# Substitutions in an antibody Fv against a Chamaesiphon polymorphus DUF2283 protein

Target, a DUF2283 domain-containing protein: MKVIYDPDKDILQITFVDTTVEETTQIAPGLVVDYDVDGHTIGLEITKASTKVDNPYAMCYVVGKANFDKPRPNEKN

Starting Fv: VH: QVQLQQSGAELVRPGTSVKVSCKASGYDFTDRVTEWIKQRPGQGLEWIGVINPRNGDANYNEKFRVKATLTADKSSSTAYMQLSSLTSDDSAVYFCARGGYKYWGQGTLVTVSA VL: DIVMTQAAPSVPVTPGESVSISCRSSKSRVFSNGSYYLFWFLQRPGQSPQVLIYRASNRRSGVPDRFSGSGSGTAFTLRISRVEAEDVGVYYCMQLDEDTRTFGSGTRLEIK

The two are predicted to dock like this:
Amino acid sequence: MKVIYDPDKDILQITFVDTTVEETTQIAPGLVVDYDVDGHTIGLEITKASTKVDNPYAMCYVVGKANFDKPRPNEKN
Amino acid sequence: QVQLQQSGAELVRPGTSVKVSCKASGYDFTDRVTEWIKQRPGQGLEWIGVINPRNGDANYNEKFRVKATLTADKSSSTAYMQLSSLTSDDSAVYFCARGGYKYWGQGTLVTVSA
Amino acid sequence: DIVMTQAAPSVPVTPGESVSISCRSSKSRVFSNGSYYLFWFLQRPGQSPQVLIYRASNRRSGVPDRFSGSGSGTAFTLRISRVEAEDVGVYYCMQLDEDTRTFGSGTRLEIK
């Protein structure tokens, strides 16, 4: 997953999967979603991001509780 | 297969209201917005507004804010557009489209005639 | 308010030739990246519009590669190479903005 804030354009871009965009839809003012040919969400853009997020220059990424008490399943791929 | 099926043509009198339906199938209706577009005979396309069926929020072209009311019924996967206080300027074909504009309804002709 | 201008209301073309259809936005703040929310549509006679191009230059799947979109800022072009008879219809640009969508006036492609 790639997250890019472009301060010149004030766009926060999140790419979930790097694949061909089939469809682009604004689902709410300033919230744009990209879909693949199968209808899966593959990307997200927030326009005028500085008016919608507290600080577009920083993010906090928190992973919830992971089960480290058990052998981890194969999670690659 | 994604499909948007619109209600049939309407012949209505000035000063009345009309409600056009747009039934979605082949996708999760609540996952995508539905947009409405007007086309008067022999003329171009004009955006009316958009409805998000997940929460019922609608956004309108300012020109249509009083004229049009957009609603959605999640249980029937159907978007609705009501046009009020009809005049001859409202005579047009009205399209629904799924956001992204890959899929369009067939259009509903509304004719306002004295 | 944003105005989308398609200066040519119609463009005559001979089959097999190439044609370009122009679209301009009235607002300078519709700059190169804001303008990538620009769409091109074809409406064939008696049919619903269909999208050809997303994001100024991305073709919808199933659209022939002889259709290409380009441009940035306030000026955009749809190019159709090797025009075929089924390409006849009205071409619209549209700019998607946070609060609105604005269609151009349309350009009719006619076989001469």

The site centered on the target's E22 to I27 strand, extending to acidic D34 and E45 and a patch around T47, K48 and K52. Binder residues are labeled HC (heavy chain) or LC (light chain) and numbered sequentially along each chain. Unlabeled residues belong to the target.

All structures were computed, and the binding outcomes were predicted from them rather than measured. Each variant was built on and compared with the incumbent, the best design up to that point.

## HC V33->P and LC V30->E

HC V33->P with LC V30->E was predicted to be advantageous, and both were carried forward. In CDR-H1, the valine had packed against I27, while proline's compact ring reached T25 as well. Neither residue at LC 30 held a steady contact, and HC G100 lost its backbone hydrogen bond to T25. The broader packing may have helped, though the substitutions were not tested separately.

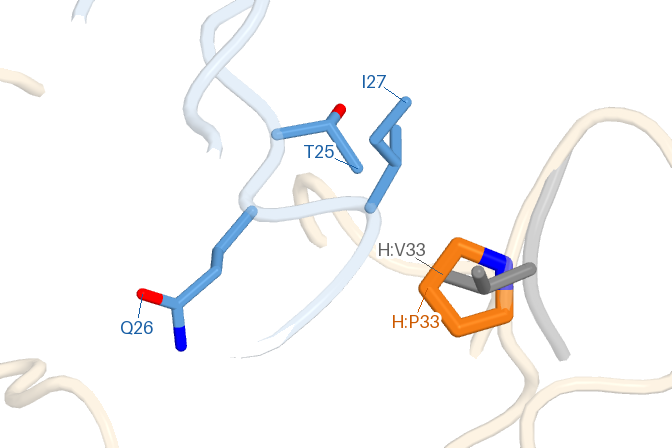
HC V33->P beside T25, Q26 and I27, with the old side chain gray, the new one orange and target residues blue. In every panel, a dashed line is a polar contact in that particular model; the discussion ignores those that don't recur across predictions.

## HC P33->R and LC E98->Y

The prediction for HC P33->R plus LC E98->Y was severely damaging, with no reliable complex. In CDR-L3, LC E98 had hydrogen-bonded to Q26 through its backbone and to T47, packed against P29, G30 and K48, and formed a salt bridge with K52. Tyrosine removed that charge, while arginine put a long cation where proline had met I27. Either could have been responsible.

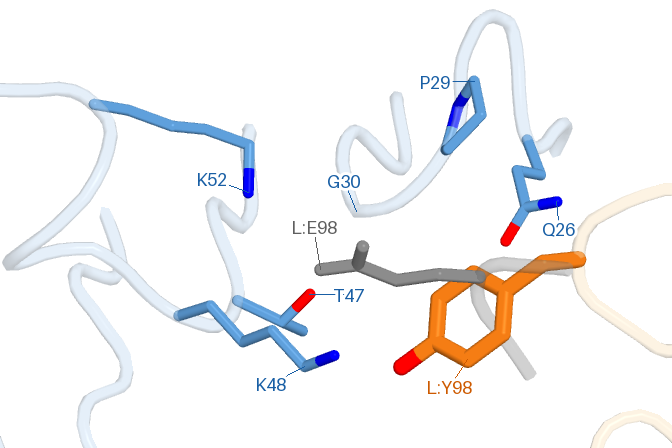
LC E98->Y among Q26, P29, G30, T47, K48 and K52.

## LC S32->Y and LC S61->Y

LC S32->Y and LC S61->Y were predicted to be tolerated, leaving the incumbent in place. LC S32 had only grazed K9 and K48, and its replacement found no steady partner. In CDR-L2, LC Y61 kept the backbone hydrogen bond to E22 but exchanged serine's additional hydrogen bond for packing on E22 and V37, apparently an even trade.

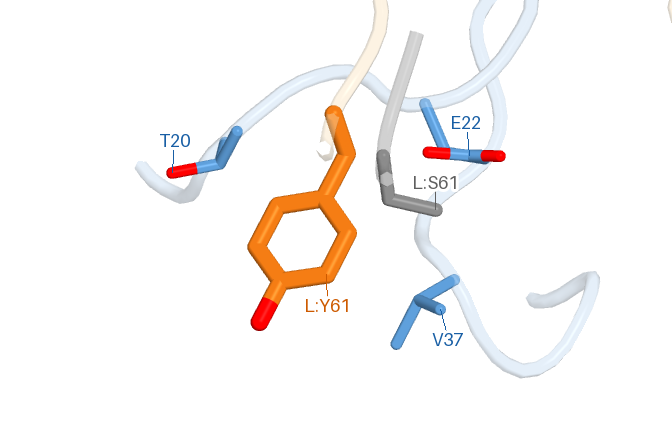
LC S61->Y near T20, E22 and V37.

## HC G99->Y and LC E98->T

Combining HC G99->Y with LC E98->T was predicted to be highly damaging, and no dependable binding mode emerged. HC G99, in CDR-H3, had hydrogen-bonded to T25 through its backbone, an approach that a ring might obstruct. Threonine also lacked the charge and reach that LC E98 had offered K52.

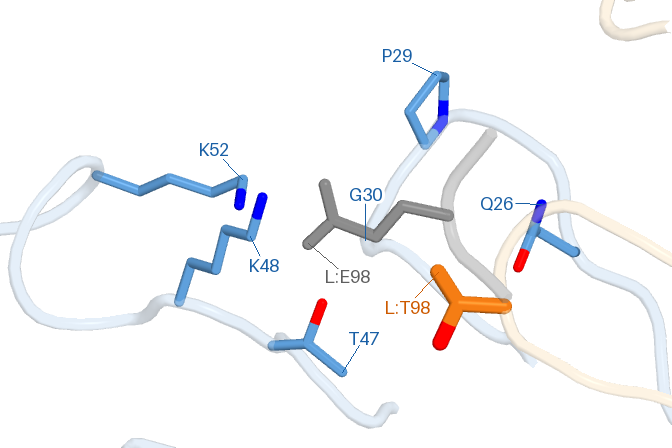
LC E98->T with Q26, T47, K48 and K52 nearby.

## HC P33->V and LC R101->D

The reversion HC P33->V, paired with LC R101->D, was predicted to be damaging. Valine kept I27 but gave up packing on T25, and LC 101 only brushed Q26 with either charge. HC G100 regained its T25 bond and LC E30 paired with K9, but LC R55 lost its salt bridge to E45 and LC L96 its packing on Q26. Those losses may have outweighed the gains.

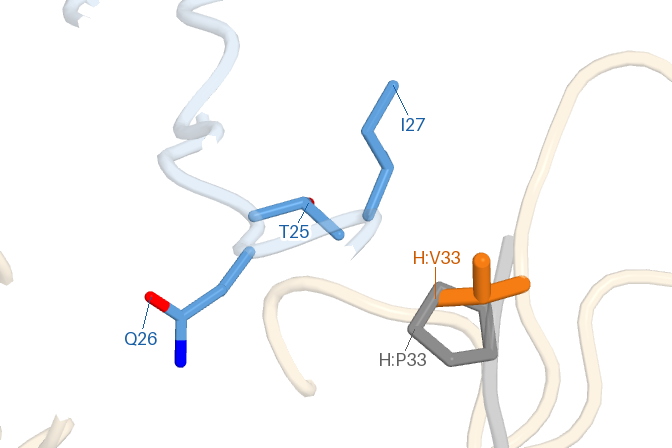
HC P33->V next to T25, Q26 and I27.

## HC P33->V and LC N33->S

HC P33->V with LC N33->S came out as tolerated in the prediction, and the incumbent stayed. Valine again packed only on I27. In CDR-L1, serine skimmed K9, I11 and T47 as asparagine had, plus K48. HC G100 recovered its T25 bond, HC N59 packed on P29 and LC Y37 on E45. The previous variant's loss therefore may have come from LC R101->D, unless serine compensated for valine here.

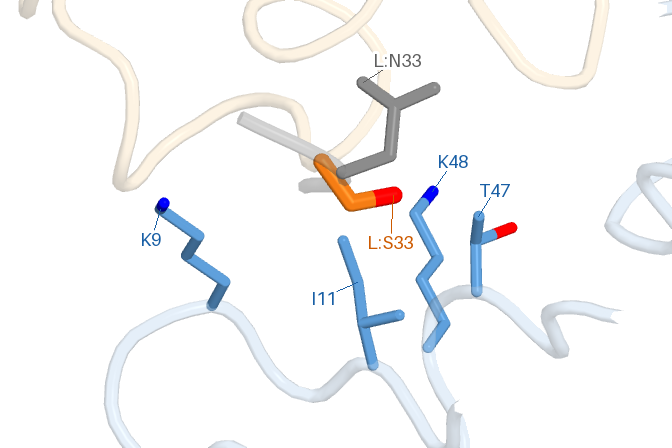
LC N33->S facing K9, I11, T47 and K48.

## LC N33->P and LC Y37->K

A damaging effect was predicted for LC N33->P with LC Y37->K. In CDR-L1, LC Y37 had packed on V32 and T47 and hydrogen-bonded to E45. Lysine retained V32 and formed a salt bridge with E45 but lost T47, while proline lost asparagine's faint contacts. LC F31 gained packing on I11, and LC R55 on T24. The ring may have filled this spot better than a flexible chain, or proline may have strained the loop.

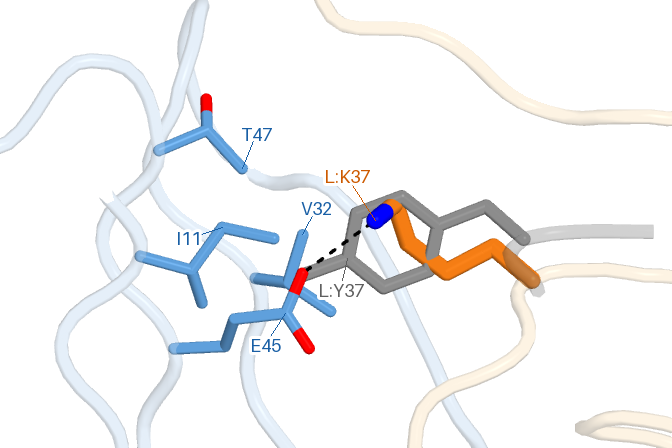
LC Y37->K among I11, V32, E45 and T47.

## HC G100->A and LC E98->R

HC G100->A together with LC E98->R was predicted to be very damaging, and the Fv could not be placed with confidence. HC G100 had lain in light contact with E23, T24 and T25, where even a methyl might disturb the loop. Arginine reversed the charge facing K48 and K52, making repulsion plausible.

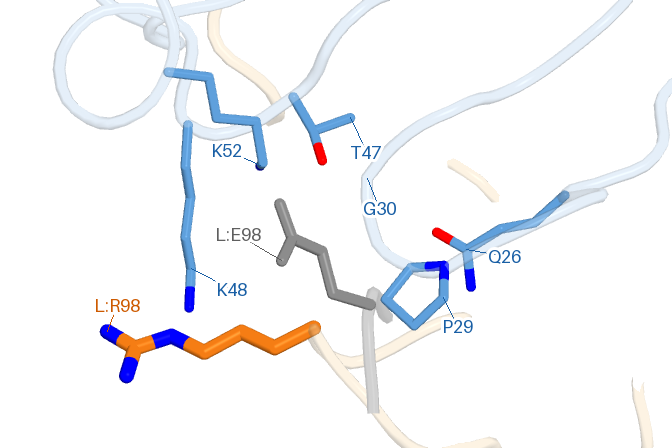
LC E98->R laid onto the incumbent's pose, near Q26, T47, K48 and K52.

## HC P33->Q and HC R98->N

For HC P33->Q plus HC R98->N, the predicted effect was strongly damaging, without a trustworthy complex. Asparagine could not reproduce the salt bridge from HC R98 in CDR-H3 to E23. Glutamine brought a flexible, polar group to proline's seat on T25 and I27. Their individual costs remained unknown.

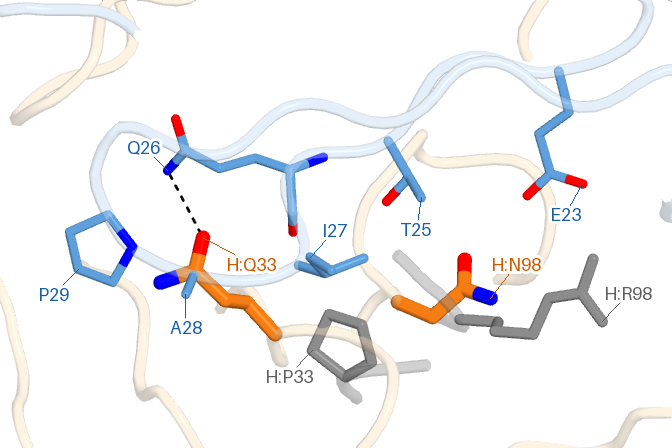
HC P33->Q and HC R98->N along E23, T25, I27 and P29.

## HC R32->F and LC E98->D

HC R32->F and LC E98->D were predicted to be damaging. Phenylalanine still packed on Y35 but lost arginine's hydrogen bond to it and the salt bridge with E23. Aspartate kept the Q26 and T47 hydrogen bonds, paired with K48 instead of K52, and shed glutamate's packing. LC Y37 also lost T47, although LC E30 gained packing on K9 and LC R101 a bond to Q26. Retaining an acid at LC 98 may explain why a bound arrangement survived.

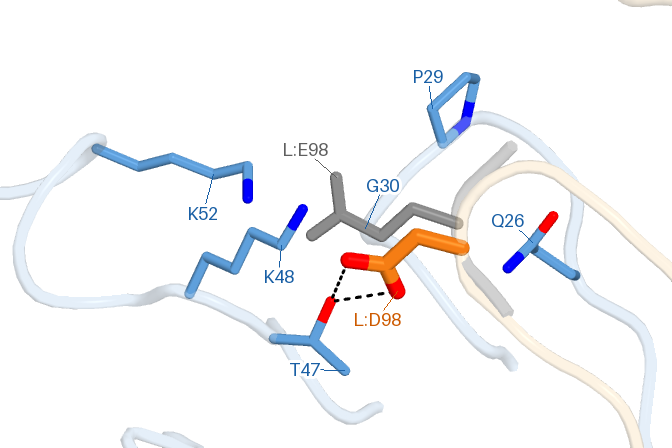
LC E98->D beside Q26, T47, K48 and K52.

## HC G99->D and LC R55->N

The pairing of HC G99->D and LC R55->N was predicted to be severely damaging, leaving the binding mode unresolved. In CDR-L2, LC R55 had hydrogen-bonded to T24 and formed salt bridges with D34 and E45, a span that short, neutral asparagine was unlikely to cover. Aspartate meanwhile added bulk and charge where glycine had bonded to T25.

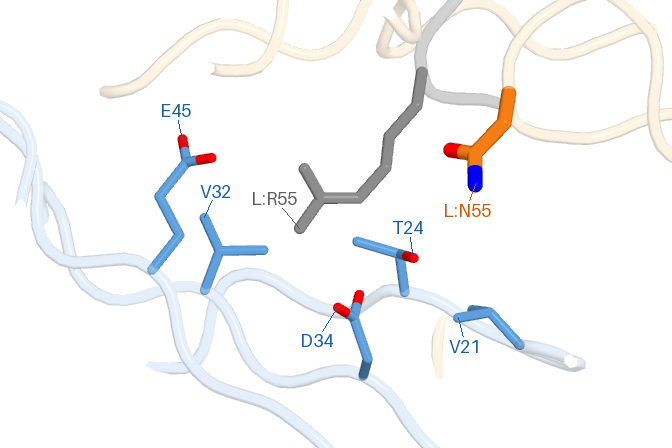
LC R55->N near T24, D34 and E45.

## HC K102->V and LC F31->I

HC K102->V with LC F31->I was predicted to be advantageous, and this variant became the incumbent. In CDR-H3, the lysine had packed against E22 and formed a salt bridge with it, whereas valine packed on E23. LC 31 had no steady contact before or after. The contacts did not readily explain the gain, but this salt bridge appeared dispensable, perhaps because pairing a flexible lysine costs both water and mobility.

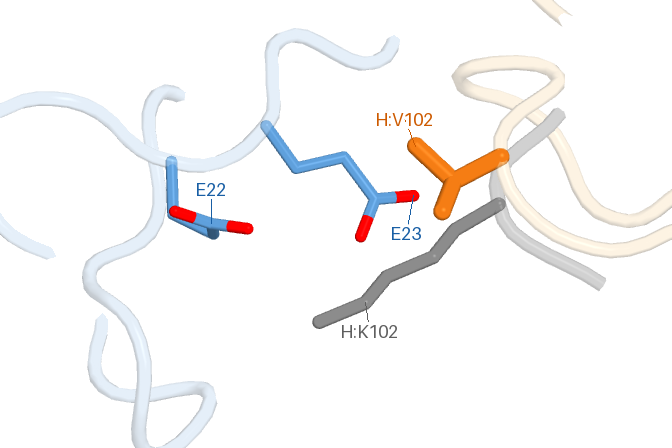
HC K102->V beside E22 and E23.

## HC G99->H and LC R101->Y

A heavily damaging result was predicted for HC G99->H plus LC R101->Y, with no convincing complex. LC R101 had made only marginal contact with Q26. Crowding of the HC G99 backbone bond to T25 seemed the likelier cause, though tyrosine could have disturbed CDR-L3.

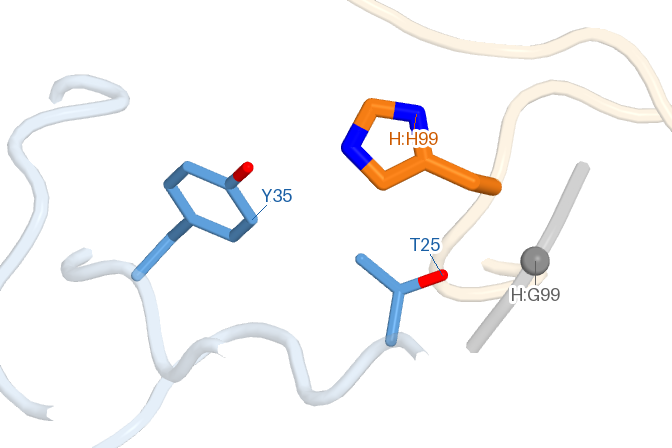
HC G99->H near T25 and Y35.

## HC G100->L and LC D97->E

HC G100->L alongside LC D97->E was predicted to be very damaging. Where glycine had touched lightly, leucine packed on T24 and T25 and made a backbone-to-backbone hydrogen bond with T24. However, LC E97 lost aspartate's backbone bond to Q26. HC G99 also lost its T25 bond, LC S61 a bond to E22, and LC Y54 its packing on T24. The added bulk may have shifted the Fv along the strand.

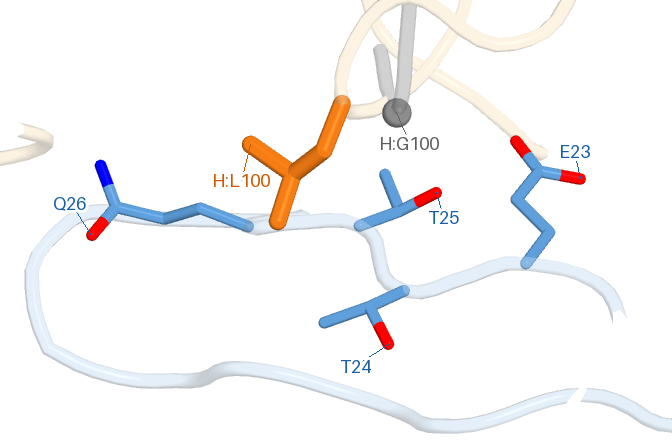
HC G100->L against E23, T24, T25 and Q26.

## HC G99->L and LC Y36->S

With HC G99->L and LC Y36->S, the prediction was severely damaging, and the Fv's placement was uncertain. In CDR-L1, LC Y36 had packed on K9, I11 and E45 and hydrogen-bonded to E45, contacts probably beyond serine's reach. Leucine added another side chain at glycine's approach to T25.

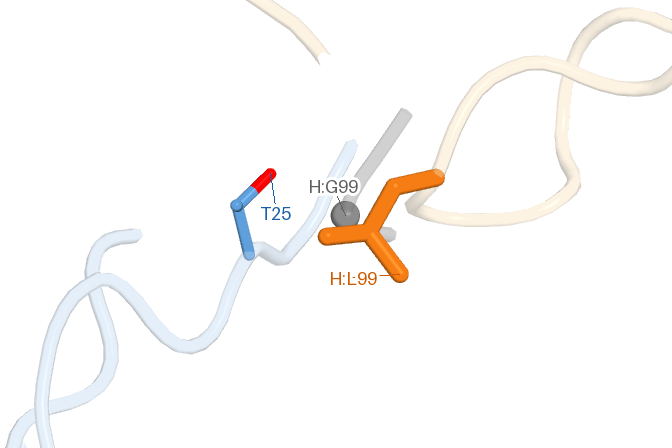
HC G99->L next to T25.

## HC P33->M and HC G100->N

HC P33->M combined with HC G100->N was predicted to be highly damaging and yielded no reliable structure for the complex. Methionine was hydrophobic enough for I27 but much longer than proline, and asparagine enlarged a residue that had skimmed E23 to T25. Both may have crowded the same strand.

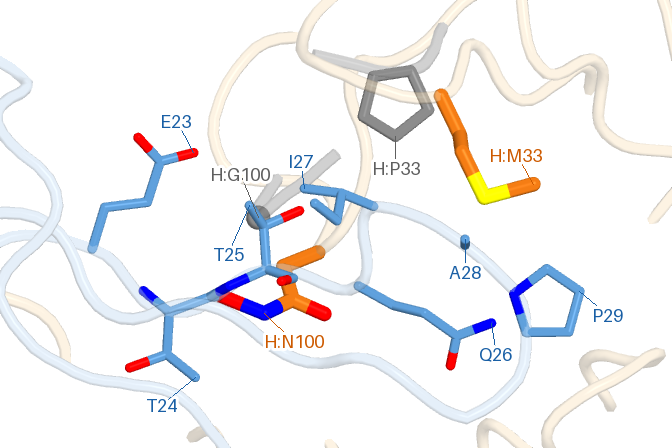
HC P33->M and HC G100->N along E23 to P29.

## HC G99->I and LC R55->S

The predicted effect of HC G99->I with LC R55->S was strongly damaging, with no settled binding mode. Branched isoleucine likely hindered the backbone approach to T25, and serine could not replace arginine's salt bridges to D34 and E45 or its packing on T24. Both LC R55 variants also altered HC G99, so arginine's own contribution stayed unresolved.

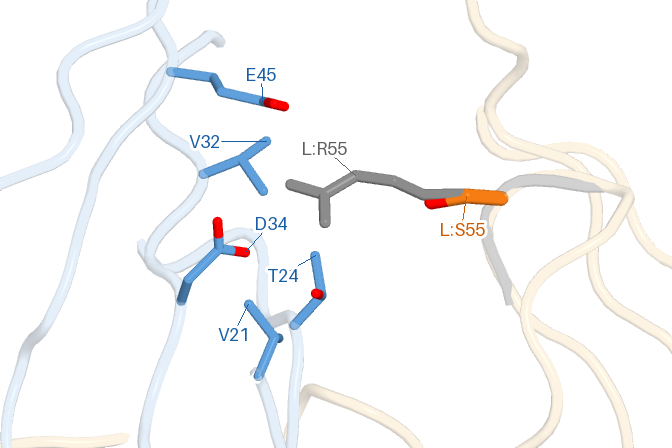
LC R55->S laid onto the incumbent's pose, near T24, D34 and E45.

## LC N33->S and LC Y54->I

LC N33->S with LC Y54->I was predicted to be advantageous, and both were kept. LC N33 had grazed K9, whereas serine packed on T47. The framework residue LC Y54 had packed on V21 and T24 and hydrogen-bonded to the V21 backbone. Isoleucine gave up that bond but lay against V21, E22 and E23.

LC Y37 gained packing on T24 and LC S61 a backbone bond to E22, while LC Y36 lost E45 and LC E98 lost P29. Smaller side chains may have let the light chain settle better, though neither substitution was isolated.

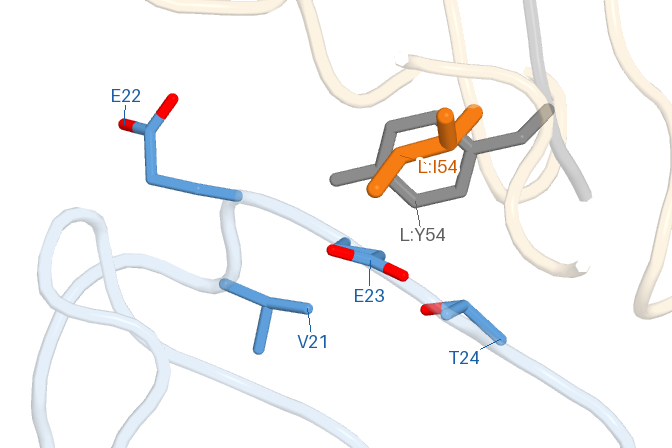
LC Y54->I against V21, E22, E23 and T24.

## The resulting design and the target's preferences

That last variant was the best overall, with a confidently modeled interface and far better predicted binding than the start. It carried HC V33->P, HC K102->V, LC V30->E, LC F31->I, LC N33->S and LC Y54->I. In its model, LC E30 formed a salt bridge with K9 and HC G100 again bonded to T25.

Final Fv: VH: QVQLQQSGAELVRPGTSVKVSCKASGYDFTDRPTEWIKQRPGQGLEWIGVINPRNGDANYNEKFRVKATLTADKSSSTAYMQLSSLTSDDSAVYFCARGGYVYWGQGTLVTVSA VL: DIVMTQAAPSVPVTPGESVSISCRSSKSREISSGSYYLFWFLQRPGQSPQVLIIRASNRRSGVPDRFSGSGSGTAFTLRISRVEAEDVGVYYCMQLDEDTRTFGSGTRLEIK

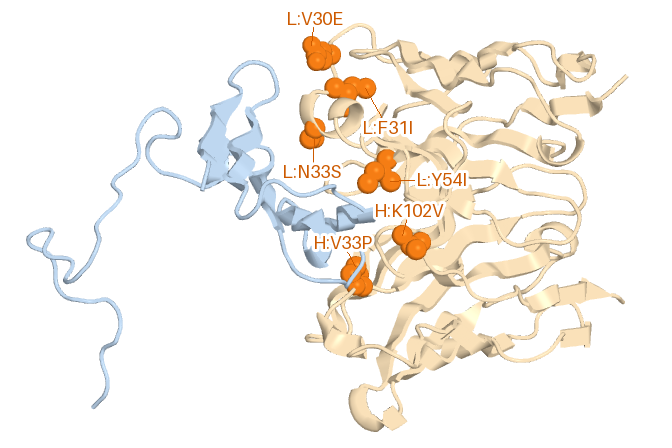
The whole final complex, with the target pale blue, the binder pale orange and side chains differing from the start as orange spheres.

Because substitutions came in pairs, the preferences at individual positions were inferences. The predictions favored a close backbone approach to the central strand, with glycines at HC 99 and HC 100 bonding to T25 and the backbones of LC D97 and LC E98 bonding to Q26. Around that core they favored long, complementary charges: HC R32 and HC R98 for E23, LC R55 for D34 and E45, and LC E98 for K48 and K52.

For packing, they favored compact residues at HC 33 against I27 and at HC 102 and LC 54 along V21 to E23, with tyrosines at LC 36 for K9 and I11 and at LC 37 for V32 and T47. The changes they disfavored were any side chain on either CDR-H3 glycine, a long residue at HC 33, and removal or reversal of the charge at LC 98.